The target is a bacterial DUF4258 domain-containing protein: MPLEIEFSKHSLLKIDILKSHGIEITKEKIEEIIKTPDKIELGYKERLIAQKVIDEIHVLRVVYESSSEKIYVVTVYPGRRLRYEKD

The starting binder is a 67-residue minibinder: NSRRFMRLFRRLLKNFSPRVQRFLREQADILEAELYDVLQTGTDAEVAAALRRDMEQFAAAYLRSQQ

Structure prediction before any mutation:
């Protein structure tokens, strides 16, 4: 799977924001979540959301666009497992 | 939901300086995407609170990046 993964400027800022709030997420972790998600949902405007548990009470949700040749990470945000794993 | 999002977003933008407003307008599509779930289930107050929090976080990150 030689897909190229690119990060929007927004997603890079989000990584910094999450780090300042004690949630340390690397680009490598985001790539891992996209490649081996717990589940994938359809999001707004035909985007995909890959989700994976990251600790006892949280999942990370990665919003991305996918084409035949590349994946473009739009944003990431954490969520509570109780909210998102019931869906 | 886009109309609801934009109404709340425009109202909240007035709390920010013009420079920050321009930056936040460029992020509107992405901010809406992050709020997809709360837009489905939340009241206007819940959406506005979540949106305000996100906008303040991005504004702070933007202003830091300008130093």
């Amino acid at each position: 799977m030689p897909l190229e993964i690119e990060f929007s400027k927004h997603s890079l800022l989000k990584i910094d924001i999450l780090k300042s709030h004690g949630i340390e997420i690397t680009k490598e972790k985001i790539e891992e979540i996209i490649k081996t998600p717990d589940k994938i949902e359809l999001g707004y405007k035909e985007r995909l959301i890959a989700q994976k548990v990251i600790d006892e009470i949280h999942v990370l949700r990665v919003v991305y666009e996918s084409s035949s040749e590349k994946i473009y990470v739009v944003t990431v945000y954490p969520g509570r497992r109780l909210r998102y794993e019931k869906d | 939901n886009s109309r609801r999002f934009m109404r709340l977003f425009r109202r909240l933008l007035k709390n920010f300086s013009p420079r920050v407003q321009r930056f936040l307008r460029e992020q509107a599509d992405i901010l809406e995407a992050e709020l997809y779930d709360v837009l489905q289930t939340g009241t206007d107050a819940e959406v506005a609170a979540a949106l305000r929090r996100d906008m303040e976080q991005f504004a702070a990150a933007y202003l830091r990046s300008q130093q």

The target site includes helical residues such as H10, L13, K14 and I17, strand residues such as Y44, R47 and V74 to Y77, and loop residue K45. All structures and binding outcomes here are computed, not measured. Each design alters the template, the best binder so far, which is initially the starting sequence.

## Design 1: D29W

What does D29W, in binder helix 2, do?

Predicted affinity falls. The model places neither this design nor the starting binder reliably, so contacts cannot explain why. The template stays.

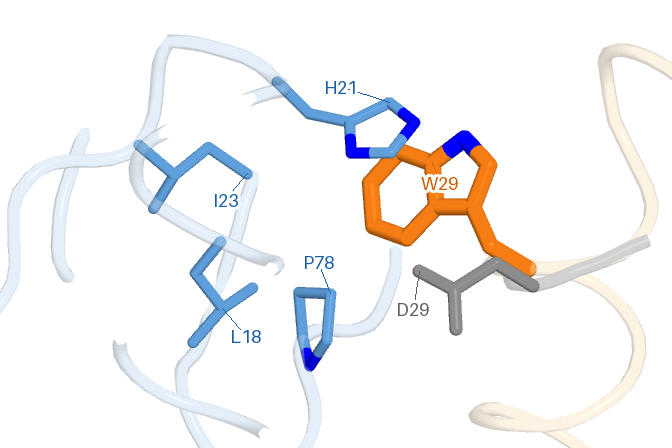
D29W, with the old binder laid onto the new pose, shows the old side chain in gray, the new in orange and target L18, H21, I23 and P78 in blue. In every panel, a dashed line is a polar contact in that particular model; the text follows the consensus of the predictions, so the two can differ.

## Design 2: D54E

How does D54E, in helix 3, fare?

Predicted affinity rises, and this becomes the template. The binder now adopts a credible pose, with E54 forming a salt bridge to target K14. Glutamate's extra methylene may bring the charge within reach.

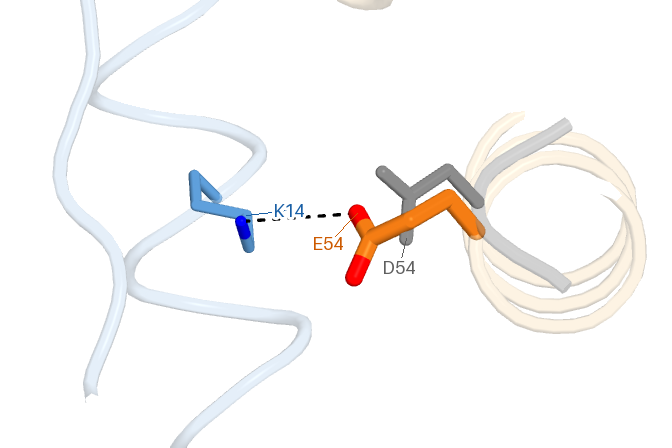
D54E is shown with target K14.

## Design 3: D29L and F58L

What follows from pairing D29L in helix 2 with F58L in helix 3?

Predicted affinity hardly moves, and neither is kept. Position 29 loses its salt bridges to target K45 and R47, while L58 still lies against H10, L13 and I17 but leaves K14. Their separate effects are unknown.

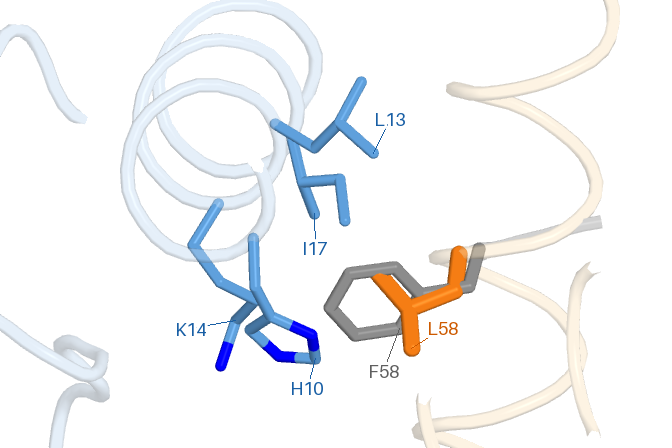
F58L is shown with target H10, L13, K14 and I17.

## Design 4: R64K

How does R64K, in helix 3, compare?

It is predicted to bind about as well, so the template stands. Arginine only grazes target S20 and lysine finds no lasting partner, suggesting a peripheral position.

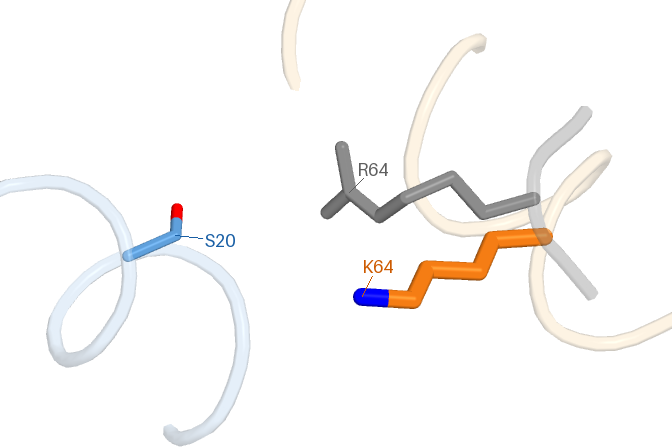
R64K appears with target S20.

## Design 5: Y36F

What happens with Y36F in helix 2?

Predicted affinity is similar, and Y36 stays. Either ring rests against target Y44, so the hydroxyl seems dispensable here, although binder D37 loses contacts with target R83 and Y84.

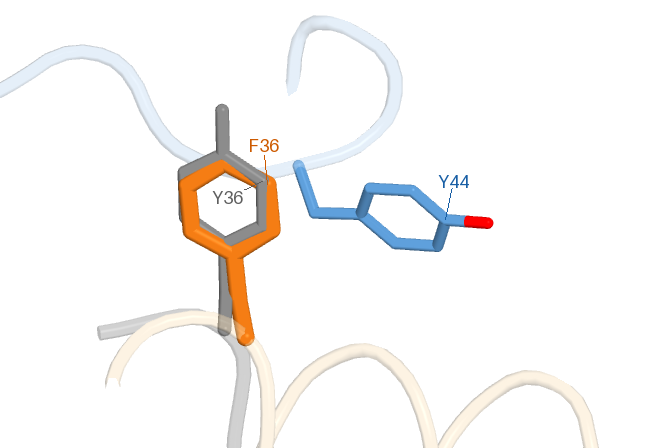
Y36F appears with target Y44.

## Design 6: E34Q

What does E34Q do in helix 2?

Predicted affinity falls sharply, so E34 stays. This glutamate hydrogen-bonds to target H10 and T75 and forms a salt bridge with K14; with glutamine, the binder's placement becomes uncertain. The side chains are nearly alike in shape, which implicates the lost charge.

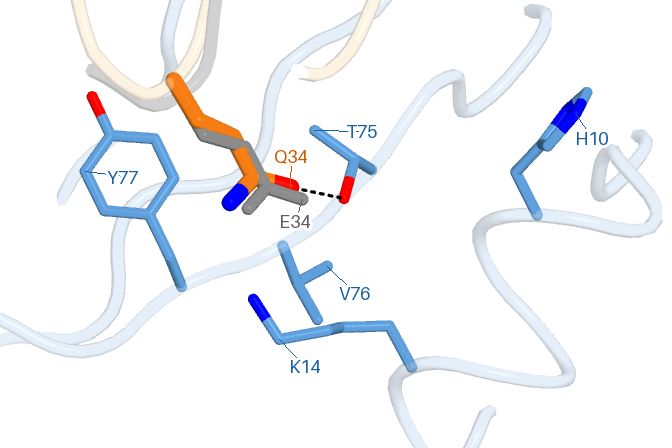
E34Q is drawn with target H10, K14, T75, V76 and Y77.

## Design 7: F23L

How does F23L, in helix 2, fare?

It is predicted to bind better and becomes the template. The contacts do not explain this: leucine gives up phenylalanine's packing against target L13, and binder S2 and E32 lose hydrogen bonds to target Y44.

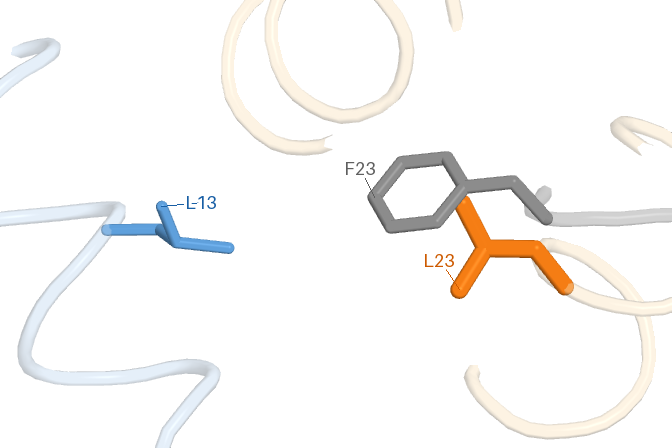
F23L is drawn with target L13.

## Design 8: D37E and F58N

What comes of combining D37E in helix 2 with F58N in helix 3?

Predicted affinity is far lower, and both are dropped. No dependable pose remains. D37 lightly contacts target R61 and R83 in the template, while F58 covers H10 and L13. Small, polar asparagine may suit that patch poorly, but either substitution could be responsible.

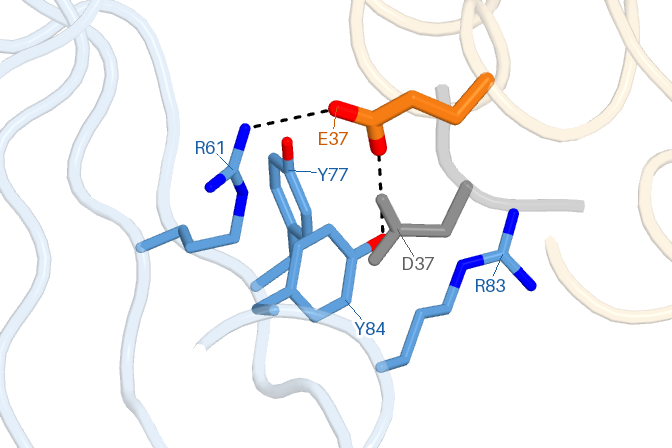
D37E is shown with target R61, Y77, R83 and Y84.

## Design 9: I30L

How does I30L, in helix 2, compare?

It is predicted to bind worse and is set aside. Isoleucine sits against target H10, V74 and T75, whereas leucine misses T75. Its different branching may fit less well, despite new hydrogen bonds elsewhere.

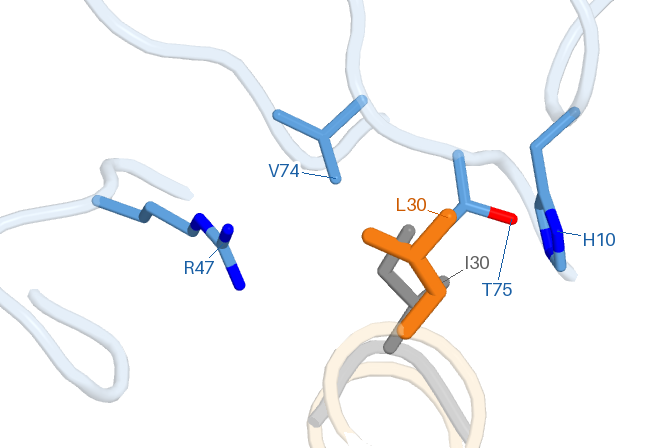
I30L appears with target H10, R47, V74 and T75.

## Design 10: I30R

What about I30R at the same position?

Predicted affinity falls, leaving the template unchanged. Isoleucine's packing gives way to an uncertain pose. A long, positive side chain plausibly fits badly near target H10 and V74, in an already basic site.

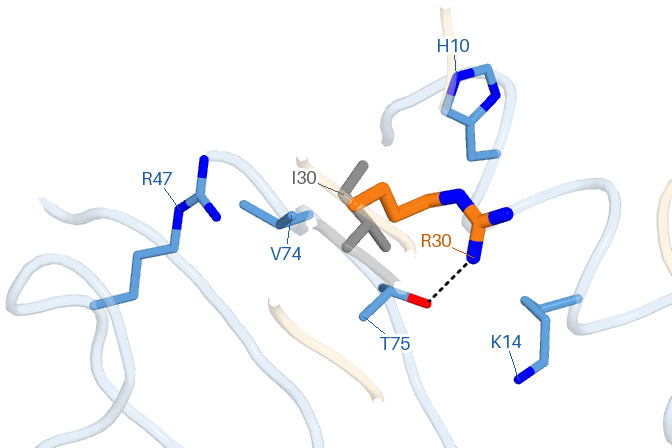
I30R appears with target H10, K14, R47, V74 and T75.

## Design 11: Y62Q

What does Y62Q do in helix 3?

By the model, this design is less likely to bind, so Y62 stays. Tyrosine only brushes target L13, too little to explain why the pose becomes unreliable. It might support the binder's own fold.

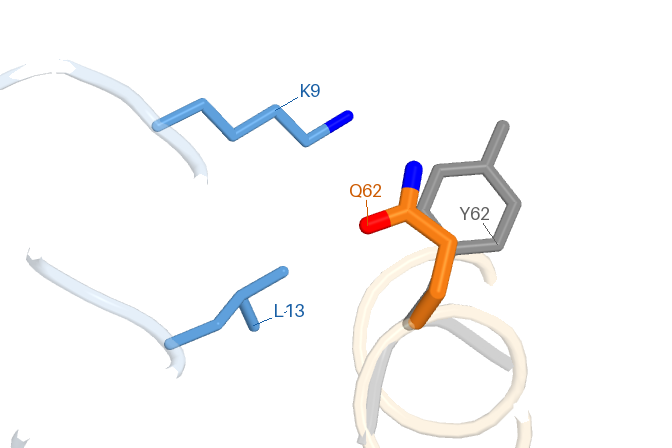
Y62Q is drawn with target K9 and L13.

## Design 12: I30G

What happens with I30G in helix 2?

Predicted affinity rises greatly, giving a new template. Glycine scarcely meets target H10, V74 and T75, where isoleucine packs, but binder L31 now reaches target H10 and binder E32 forms a salt bridge with K45. Removing the side chain may let the helix settle more favorably than isoleucine, leucine or arginine allows.

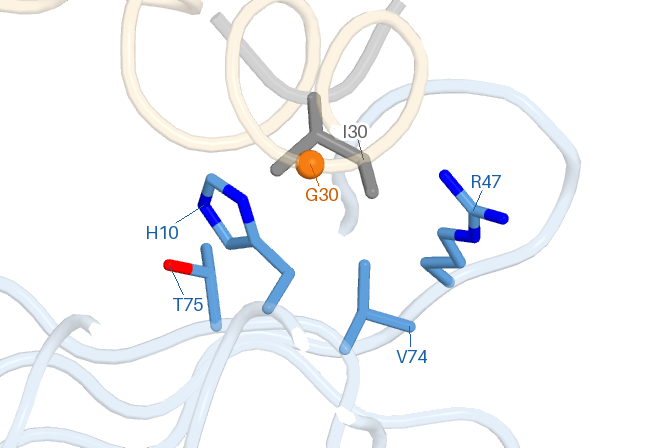
I30G is drawn with target H10, R47, V74 and T75.

## Design 13: A33E

How does A33E, in helix 2, fare?

Predicted affinity holds roughly level, and A33 stays. Glutamate replaces alanine's faint contacts with packing against target Y44 and V63 and a salt bridge to R47. Binder E32 loses its bridge to K45, perhaps cancelling the gain.

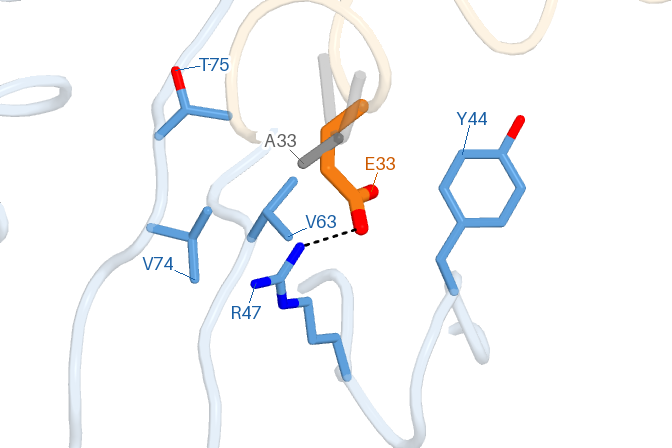
A33E is shown with target Y44, R47, V63, V74 and T75.

## Design 14: D29F and D37T

What do D29F and D37T do together in helix 2?

The design is predicted to bind much worse and is discarded. F29 trades salt bridges with target K45 and R47 for packing against V74, while T37 loses aspartate's hydrogen bond to Y84. Removing two acids from a basic site may be costly, though their shares cannot be separated.

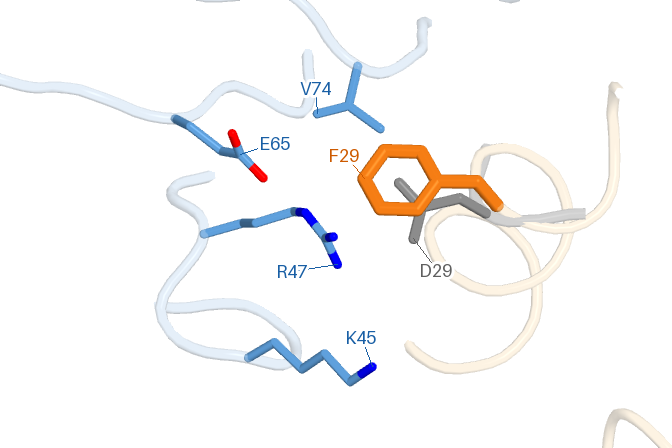
D29F is shown with target K45, R47, E65 and V74.

## Design 15: Q27H

How does Q27H, in helix 2, compare?

Predicted affinity is essentially unchanged, so Q27 stays. Both side chains hydrogen-bond to target H10, and histidine's added packing against H10 and L13 brings no evident benefit.

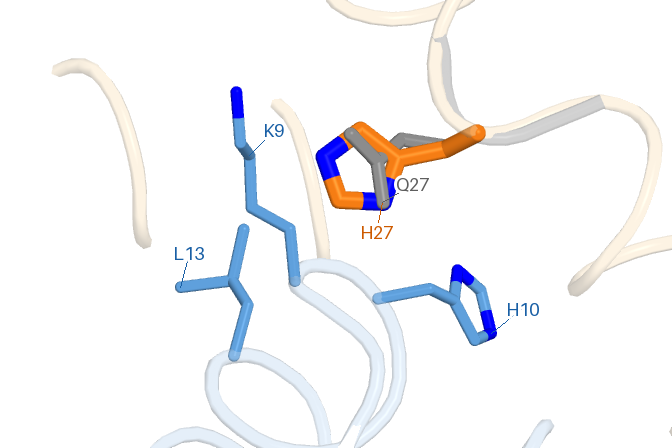
Q27H appears with target K9, H10 and L13.

## Design 16: L23F and A61V

What follows from L23F in helix 2 with A61V in helix 3?

Predicted affinity is higher, and both enter the template. Restored F23 meets target L13 more fully, V61 keeps alanine's contact with I17, and binder Y36 gains a hydrogen bond to the target L42 backbone. Valine's larger nonpolar surface may help, especially as leucine is preferred at 23 in design 7, but neither substitution is tested alone here.

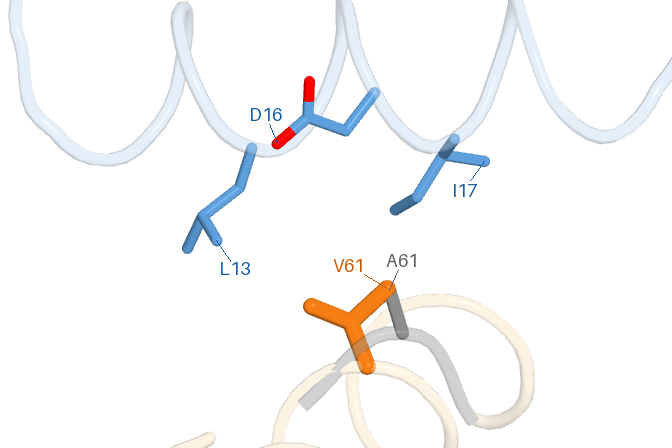
A61V appears with target L13, D16 and I17.

## Design 17: Q40R

What does Q40R do in helix 2?

Predicted affinity stays about the same, and Q40 is retained. Glutamine hydrogen-bonds to target Y44, which arginine merely skims, suggesting that this bond contributes little.

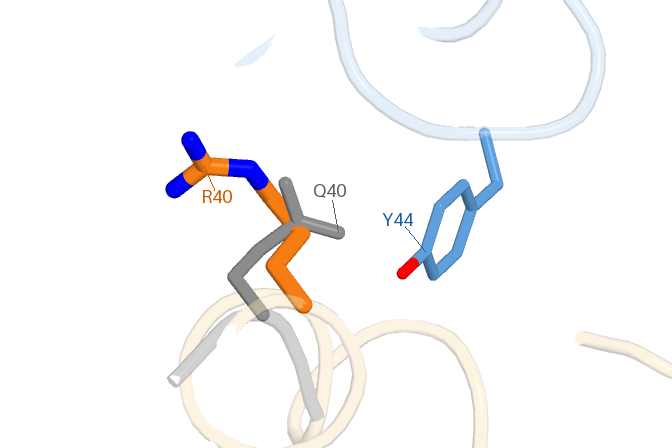
Q40R is drawn with target Y44.

## What the target wants

The best binder by prediction is design 16, which carries I30G, D54E and A61V and is predicted to bind far better than the start: NSRRFMRLFRRLLKNFSPRVQRFLREQADGLEAELYDVLQTGTDAEVAAALRREMEQFAAVYLRSQQ

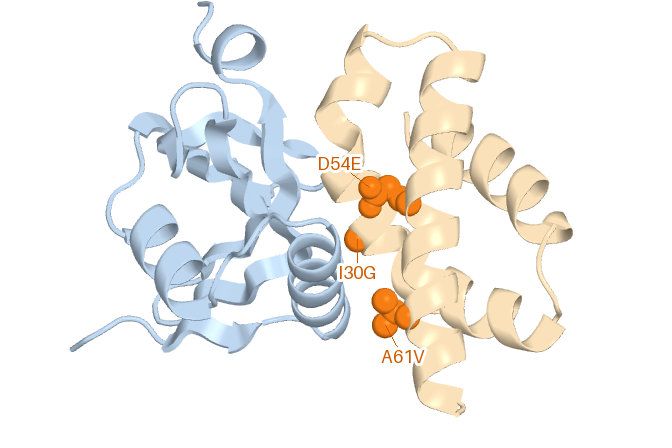
The final complex shows the target in pale blue and the binder in pale orange, with side chains that differ from the start as orange spheres.

The predictions favor acidic side chains facing the target's basic residues. Binder E34 and E54 both pair with target K14 and have the clearest support. Binder D29, E32 and D37 add salt bridges among target K45, R47 and R61, though their individual worth is less certain.

They also favor glycine at binder position 30, beside L31 resting on target H10. Nonpolar binder residues F23, F58 and V61 cover the target helix around L13 and I17, and an aromatic ring at 36 lies against target Y44. Positions 27, 33, 40 and 64 tolerate the alternatives tried.

By the model, it is best to avoid bulky side chains at 30, neutralizing E34, glutamine at 62, and the pairings D37E with F58N and D29F with D37T.